# Minibinder design against a Paenibacillaceae phage minor capsid protein

The target is a phage minor capsid protein from Paenibacillaceae, possibly a single domain of it.

Target sequence: MTRNVKRRVRNAVRKVTAESMRANMAKGVNGRRTINRDILARLRKTLGDSLNTGIIDAAGRRWKPEVYVDMITRTKMMFAHMEGTINEAVAREVYYGRISRHGAKDACRLWEGRIVKLTPDAPGDYPYLEDLRGRRDIFHPRCRHLVSPVRTPE

Starting binder sequence: DLEEIKEEFKKFKNPWITDIRLEIKGTTLEINFKLYGSKYSLIYDVKKGRIVGFSGEEPLDEFDRPFFIIEFDDLLDFYQDDLKEALQ

Computed backbone of the complex, before any changes:
């Protein structure tokens, strides 16, 4: 298999993923499963049988298309969902959020249920949500945690 | 220009990756960086146009390793032809 075919497949996946995420999030669609299904449907339309052999990454490993798409979208959707939540909440004059709970067993457990500020100047001694990007112990690439707006910190 | 490519890699915006430095070794590019504060190296074979090594001070879990391979692939794919010309 030539390098050009493998690269064309990967480039199409990246392009379709970006386009689908932008379009769905502009319409308020936030479900990762729904967006992944849309991306995969578009990829099957664009790539046809080329997708049936799987997606070969830059290190030569073959992936099932649904797994590869999920690796790309999970993190991007987490941060895009945060941005959408912040914008919606701030527009309604809500300046705090709570990190979701789902029984984490790792370091993320220490963040579950904590109050964060959605804007840097909100009153109180709470972490500012944007400062939490890039951490290993919360909002890492595999992270499933979300932030829900709350009007009054507790 | 190789120096321009090195500067573009330093501008790579990813919240988990810092301190990117490139080393050229024949027809391979060694990308050294910090991830979560730990040191890592990614080895790119310019002739093959693919990543041939990814190692570091601490193991990456089975999600993070392929995730960061994908992130670097996007940047490397953009510069692949320029790198081939510069390293001939």
């Amino acid at each position: 298999m030539t390098r050009n075919v493998k690269r064309r497949v990967r480039n199409a996946v990246r392009k379709v993923t970006a386009e689908s995420m932008r379009a769905n999030m502009a319409k308020g669609v936030n479900g990762r499963r729904t967006i992944n299904r849309d991306i995969l449907a578009r990829l099957r339309k664009t790539l046809g049988d080329s997708l049936n052999t799987g997606i070969i990454d830059a290190a030569g490993r073959r992936w099932k298309p649904e797994v590869y798409v999920d690796m790309i979208t999970r993190t991007k959707m987490m941060f895009a969902h945060m941005e959408g939540t912040i914008n919606e909440a701030v527009a309604r004059e809500v300046y705090y959020g709570r990190i979701s709970r789902h029984g984490a067993k790792d370091a993320c457990r220490l963040w579950e249920g904590r109050i964060v500020k959605l804007t840097p100047d909100a009153p109180g001694d709470y972490p500012y949500l944007e400062d939490l990007r890039g951490r290993r112990d919360i909002f890492h690439p595999r992270c499933r945690h979300l932030v829900s707006p709350v009007r009054t910190p507790e | 220009d190789l120096e321009e490519i090195k500067e573009e890699f330093k501008k790579f915006k990813n919240p988990w990756i810092t301190d990117i430095r490139l080393e050229i070794k024949g027809t391979t590019l060694e990308i050294n960086f910090k991830l979560y504060g730990s040191k890592y190296s990614l080895i790119y074979d310019v002739k093959k146009g693919r990543i041939v090594g990814f190692s570091g001070e601490e193991p990456l879990d089975e999600f993070d390793r392929p995730f960061f391979i994908i992130e670097f692939d996007d940047l490397l794919d953009f510069y692949q032809d320029d790198l081939k010309e510069a390293l001939q």

Every structure and binding outcome described here is computed, and none is measured.

## Trial 1: L35F and Y36I

The L35F/Y36I variant's predicted grip on the target is looser than that of the template, the best design so far and here the starting sequence. Binder Leu35, on strand 2, has no steady target contact, while Tyr36, in the adjoining loop, lies against target Arg135 and Arg136. The variant cannot be placed reliably on the target. Losing an aromatic face beside the arginines may matter, but so may crowding from Phe35. Neither substitution is kept.

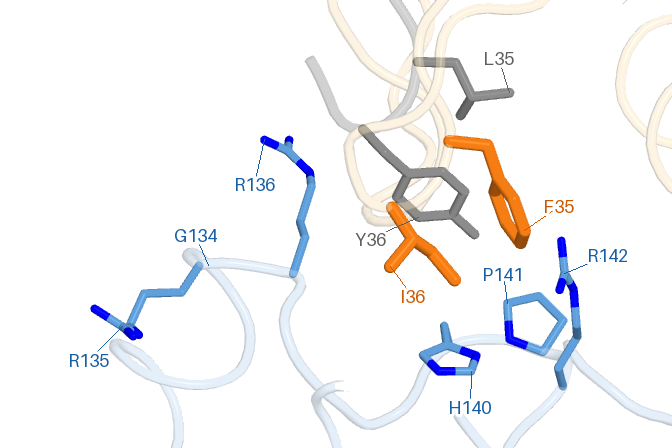
Y36I and L35F near target Arg135, Arg136 and Pro141, with old side chains in gray, new ones in orange and target residues in blue. Only one of the repeated predictions is pictured each time, with dashes for its possible hydrogen bonds; the text counts only contacts that most of the models share.

## Trial 2: D64F

Assuming the binder acquires D64F, the complex is predicted to be less stable. Binder Asp64, early in helix 2, only grazes target Pro141, and the variant has no dependable binding geometry. So faint a contact does not explain the loss, though removing a negative charge near an arginine-rich surface could contribute. Asp64 stays.

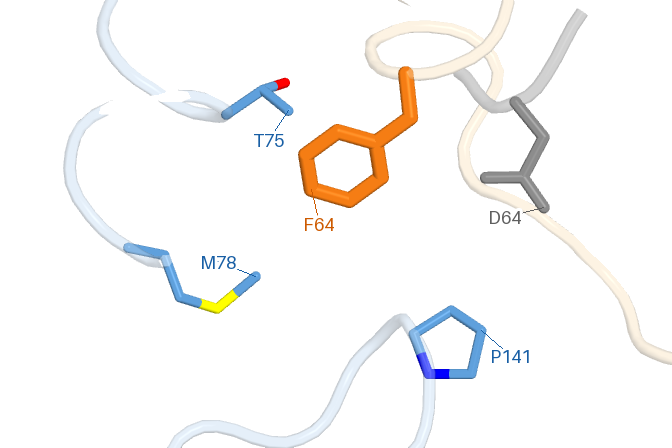
D64F with target Thr75, Met78 and Pro141.

## Trial 3: P15T

In terms of predicted binding, P15T makes the binder inferior to the template. Binder Pro15 rests against target Arg133, and with threonine the binder's placement becomes uncertain. Proline may hold this loop in shape for its neighbor Trp16, which nestles among target Thr75, Phe79, Gly134, His140 and Pro141. Pro15 is retained.

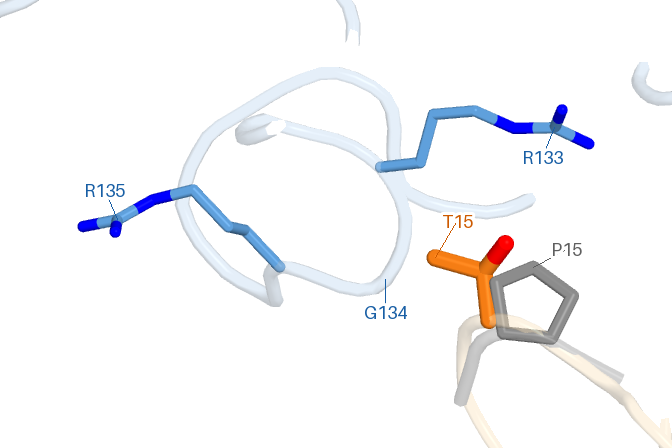
P15T, overlaid on the template's pose, with target Arg133, Gly134 and Arg135.

## Trial 4: Y36D

In the predictions, Y36D appears to compromise binding. Aspartate might seem a natural partner for target Arg135 and Arg136, but no trustworthy arrangement of the complex emerges. Binder Tyr36 offers those arginines a broad surface, which a short carboxylate apparently cannot replace despite its complementary charge. The template is unchanged.

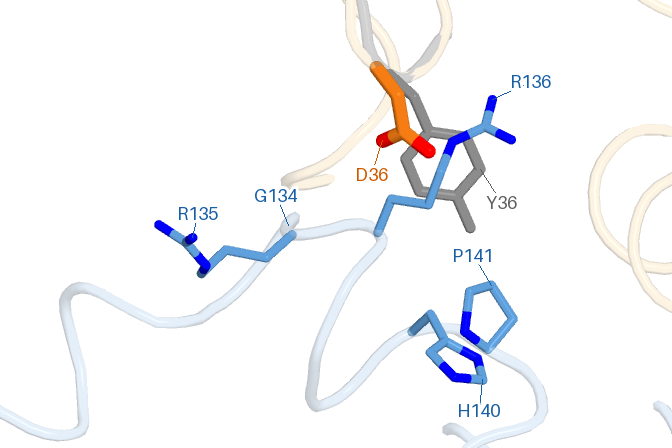
Y36D, overlaid on the template's pose, with target Arg135, Arg136 and Pro141.

## Trial 5: I70V and Q80M

Once I70V and Q80M are made, the binder is expected to grip the target more loosely than the template does. On binder helix 2, Ile70 sits against target Tyr68, Met71 and Ile72, and Gln80 hydrogen-bonds to target Arg7. Valine offers less nonpolar surface, and methionine is a poor hydrogen-bond partner. Either could matter, but the variant's contacts cannot be established, and both are dropped.

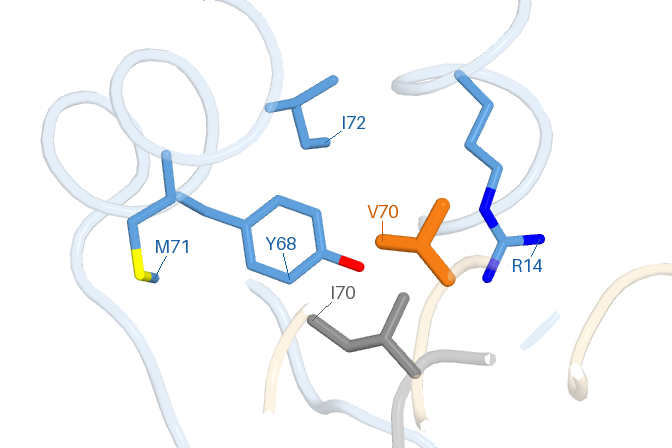
I70V with target Tyr68, Met71 and Ile72.

## Trial 6: Y36F

Provided Y36F is present, the binder's modelled hold on the target loosens. Phenylalanine preserves the ring that binder Tyr36 presents to target Arg135 and Arg136, yet the binding mode becomes uncertain. This suggests that the hydroxyl matters too. The template shows no hydrogen bond from it to the target, so its role is unexplained. Tyr36 remains.

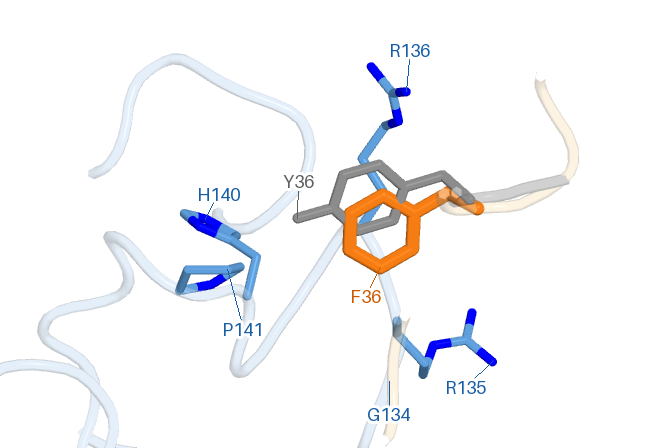
Y36F, overlaid on the template's pose, with target Arg135, Arg136 and His140.

## Trial 7: P15H and K47D

The P15H/K47D variant's computed grip is looser than the template's. Binder Pro15 contacts target Arg133, and binder Lys47, in another loop, makes a backbone hydrogen bond to target Arg3. The variant finds no convincing position. Losing proline's rigidity would fit trial 3, but the charge reversal at position 47 cannot be judged separately. Neither is adopted.

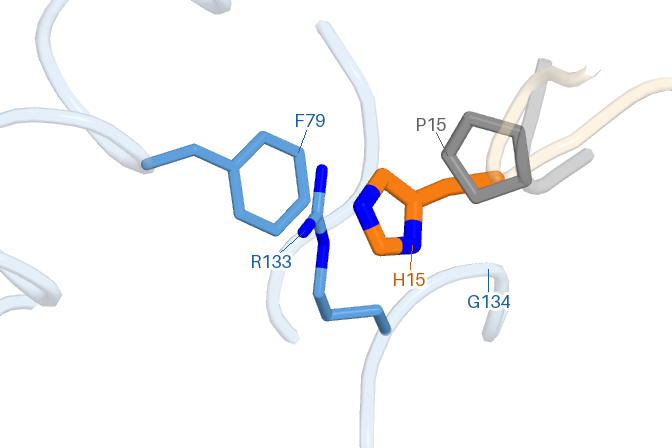
P15H, overlaid on the template's pose, with target Phe79, Arg133 and Gly134.

## Trial 8: F63I and D77E

With F63I and D77E, the complex is expected to be less stable. Binder Phe63 lies among target Met71, Arg74, Pro141 and Arg142. Farther along helix 2, Asp77 touches target Arg7, hydrogen-bonds to Asn11 and forms a salt bridge with Arg14. One substitution removes a ring and the other extends a carboxylate's reach. Without a reliable model of the complex, either could be responsible, and the template stands.

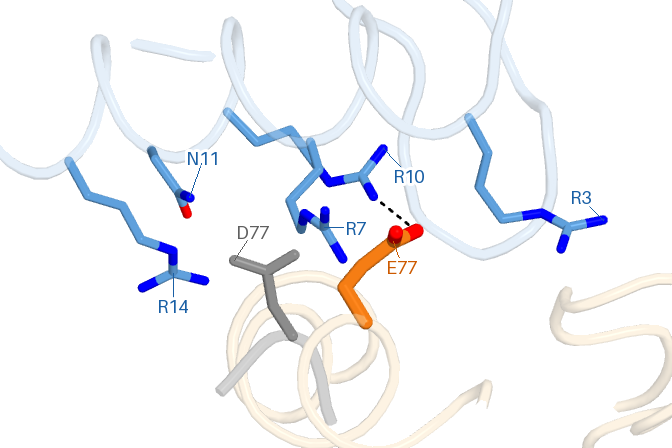
D77E with target Arg7, Arg10, Asn11 and Arg14.

## Trial 9: Y36F and K48E

For predicted binding, Y36F with K48E leaves the binder inferior to the template. Binder loop residue Lys48 only brushes target Arg3, where glutamate could in principle attract the arginine. The variant's placement is unresolved, as it is with Y36F alone, so this trial says little about Glu48 itself. Both are discarded.

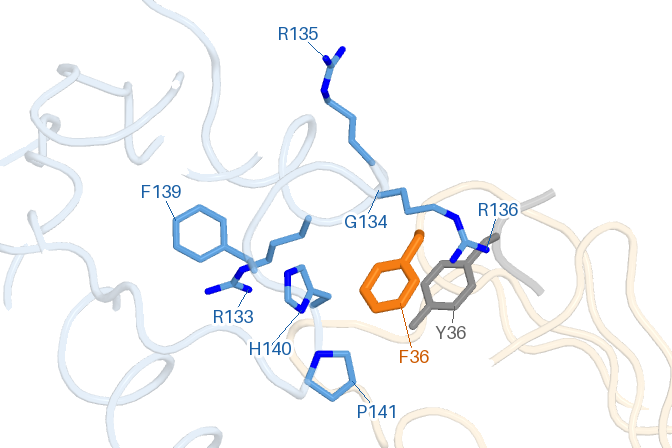
Y36F with target Arg133, Arg135, Arg136 and Phe139.

## Trial 10: Y36F and R50A

By the calculations, Y36F with R50A appears to compromise binding. Binder Arg50, on strand 4, makes only glancing contact with target Ala58 and Gly60. Trimming it to alanine does not rescue the Phe36 binder, which again lacks a well-defined position. The change beside target Arg135 and Arg136 could account for this by itself. Neither substitution carries forward.

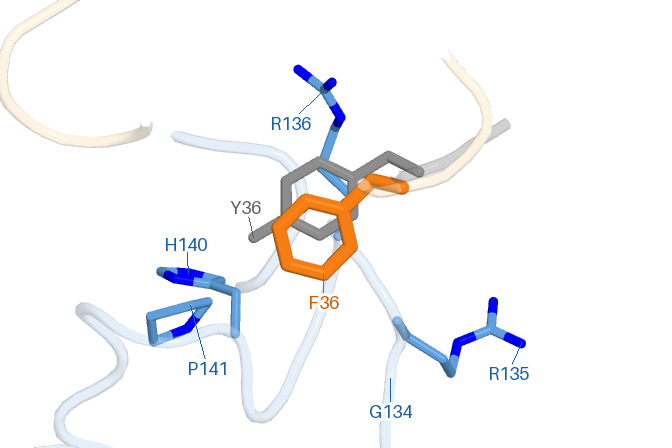
Y36F, overlaid on the template's pose, with target Gly134, Arg135 and Arg136.

## Trial 11: E62D and P66S

Once E62D and P66S are made, the binder is predicted to grip the target far more tightly than the template does. Both lie early in binder helix 2, where position 62 has no steady target contact before or after. Pro66 touches target Trp63 and Met71, whereas Ser66 keeps the Trp63 contact and hydrogen-bonds to target Arg61.

Elsewhere, binder Phe67 gains contact with target Met71 and Arg74, and binder Arg50 with target Ala59. Salt bridges are lost from binder Glu58 to target Arg136 and from binder Asp73 to target Arg10 and Arg14. Replacing proline may let the helix seat better, outweighing those losses, but neither substitution is tested alone. This variant becomes the template.

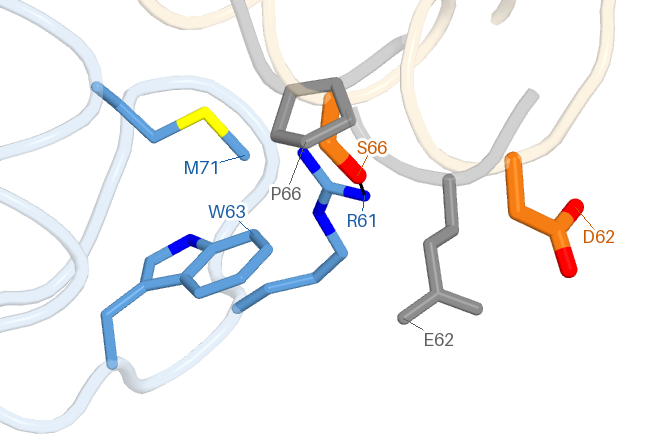
P66S and E62D with target Arg61, Trp63 and Met71.

## Trial 12: K48L

With K48L present, the binder's predicted hold stays about the same. In this template, binder Lys48 has no steady target contact. Leu48 makes a hydrogen bond to target Arg3 through its backbone, which needs no particular side chain. That suggests a peripheral position, and Lys48 is kept.

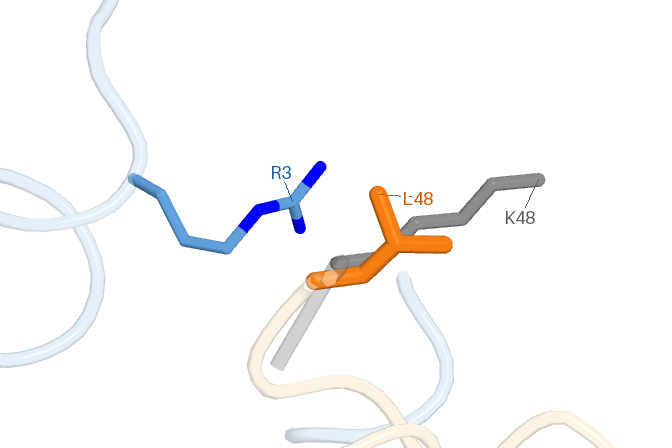
K48L with target Arg3.

## Trial 13: D64L and L76A

The D64L/L76A variant's modelled grip is far looser than the template's. On binder helix 2, Asp64 only skims target Pro141, and Leu76 has no steady target contact, yet the variant cannot be positioned with confidence. The contacts do not explain this. As in trial 2, a hydrophobic residue replaces Asp64, while shortening Leu76 might weaken the binder's own fold. Both are rejected.

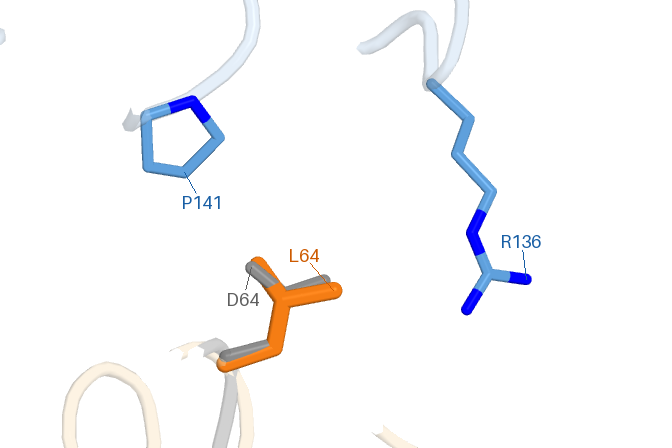
D64L, overlaid on the template's pose, with target Arg136 and Pro141.

## Trial 14: F63S

Assuming the binder acquires F63S, the computed complex is less stable. Ser63 still touches target Arg142 and adds a hydrogen bond to it, but loses the phenyl ring's contacts with target Met71, Arg74 and Pro141. Binder Phe67 also loses contact with target Met71 and Arg74, and binder Gln80 no longer lies against target Arg7. A hydrogen bond seems poor compensation for a ring that fills this site and may support its neighbor. Phe63 stays.

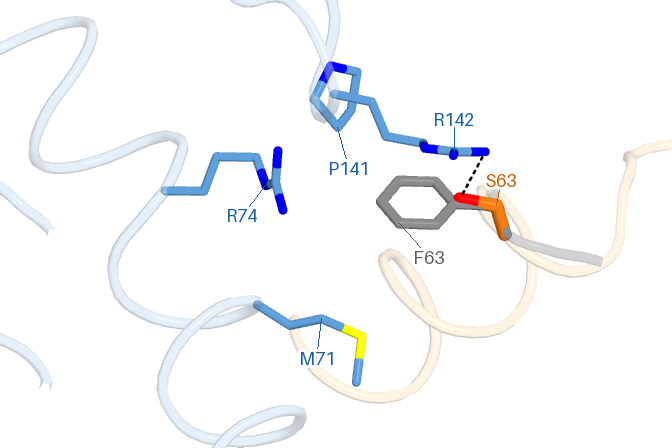
F63S with target Met71, Arg74, Pro141 and Arg142.

## Trial 15: G49Q

In terms of predicted binding, G49Q puts the binder on par with the template. Binder Gly49, on strand 4, has only marginal contact with target Ala58, while Gln49 reaches target Arg3 and hydrogen-bonds to it. Meanwhile, target Arg7 loses its contact with binder Asp77 and its hydrogen bond with binder Gln80. The gain and losses may cancel, and the template keeps Gly49.

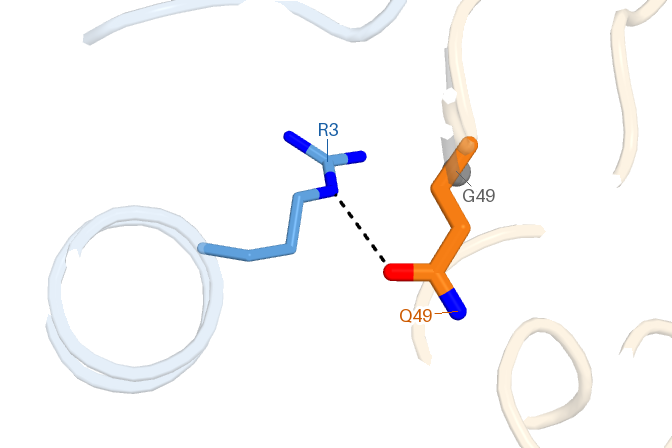
G49Q with target Arg3.

## Trial 16: Y36M and D77E

In the predictions, Y36M with D77E appears to compromise binding severely. Binder Tyr36 still lies against target Arg135 and Arg136, and binder Asp77 now forms salt bridges with target Arg10 and Arg14. The variant yields no credible binding geometry. Flexible methionine may be a poor stand-in for tyrosine, and glutamate may misplace the charge, but their effects cannot be separated. Neither is retained.

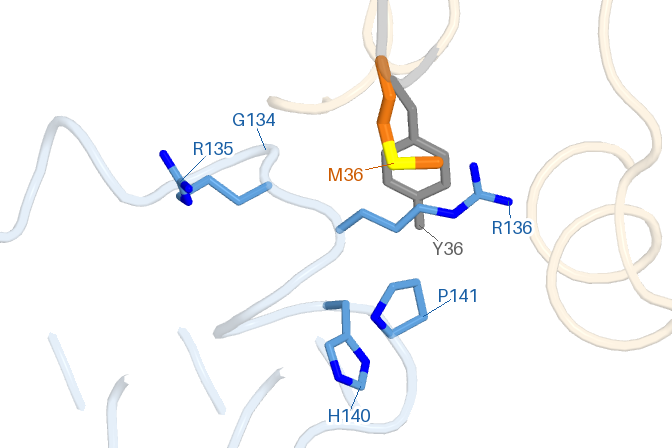
Y36M, overlaid on the template's pose, with target Arg135, Arg136 and Pro141.

## Trial 17: D73E

Once D73E is made, the binder is expected to grip the target more tightly than the template does. On helix 2, binder Asp73 touches target Arg10, Asp57 and Ala58, and hydrogen-bonds to Tyr68 and the Ala58 backbone. Glu73 preserves all of this and adds a salt bridge with target Arg14. Binder Asp62 also gains one with target Arg61. The extra methylene plausibly supplies the reach to Arg14, at the tolerable cost of a like charge near target Asp57. D73E joins the template.

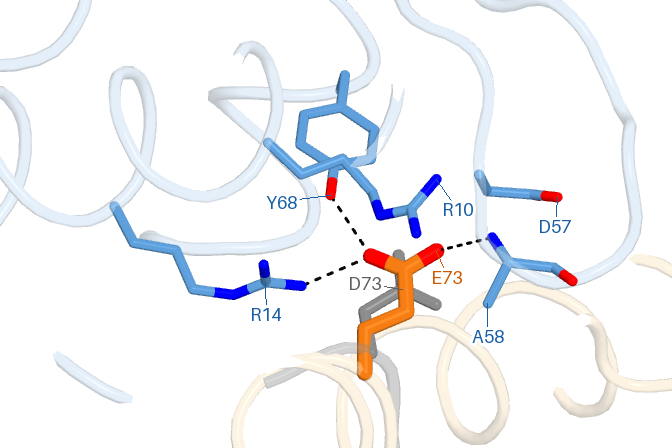
D73E with target Arg10, Arg14, Asp57, Ala58 and Tyr68.

## Trial 18: E73D and D81E

Provided E73D and D81E are present, the binder's predicted hold loosens greatly. Back at aspartate, binder position 73 keeps its hydrogen bonds and escapes the like-charge clash with target Asp57, but loses the salt bridge with target Arg14 and the contact with Arg10. Binder position 81, later in helix 2, pairs with target Arg7 as either acid. The reversion fits trial 17, but this loss exceeds that gain, so Glu81 may carry a cost that its contacts do not reveal. Neither is kept.

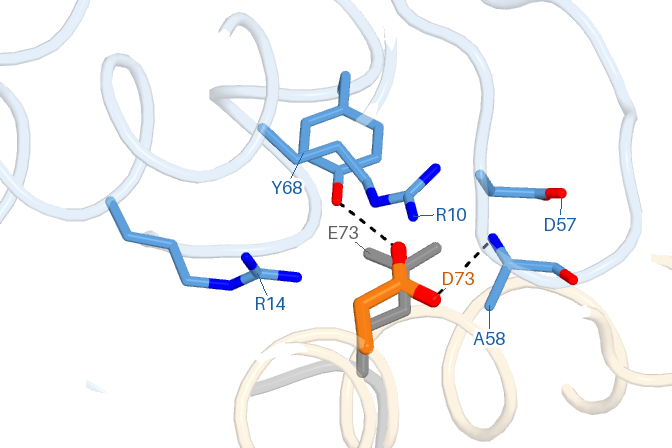
E73D with target Arg10, Arg14, Asp57, Ala58 and Tyr68.

## What the target wants from a binder

The best design is the trial 17 variant. It carries E62D, P66S and D73E, has a confidently modelled interface, and is predicted to bind far better than the starting design.

Final binder sequence: DLEEIKEEFKKFKNPWITDIRLEIKGTTLEINFKLYGSKYSLIYDVKKGRIVGFSGEEPLDDFDRSFFIIEFEDLLDFYQDDLKEALQ

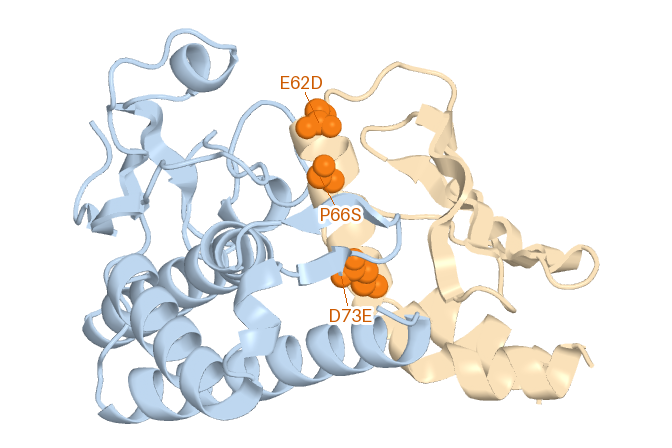
The final complex, with the target in pale blue, the binder in pale orange and the side chains that differ from the start as orange spheres.

The predictions favor a binder helix with a nonpolar patch followed by an acidic stretch. Binder Phe63, Phe67 and Ile70 cover the target surface around Trp63, Tyr68, Met71, Arg74 and Pro141. Binder Glu73, Asp77 and Asp81 pair with target Arg7, Arg10 and Arg14, with glutamate preferred at 73. Near the helix's start, Asp62 and Ser66 are favored as a pair, and both engage target Arg61.

In the binder's loops, the predictions favor Pro15 beside target Arg133 and Tyr36 against target Arg135 and Arg136. Binder Trp16, beside target Phe79 and His140, and Ile51, whose backbone bonds to that of target Ala58, also carry the modelled interface, though neither is varied.

The results argue against replacing Tyr36 or Pro15, shrinking Phe63, or making Asp64 hydrophobic. Lengthening Asp77 or Asp81 is suspect, although each is tried only alongside another substitution. New hydrogen bonds to target Arg3 from binder positions 48 and 49 bring no predicted gain. Although this surface is rich in arginine, the predictions favor negative charge where it reaches a partner without sacrificing an aromatic contact.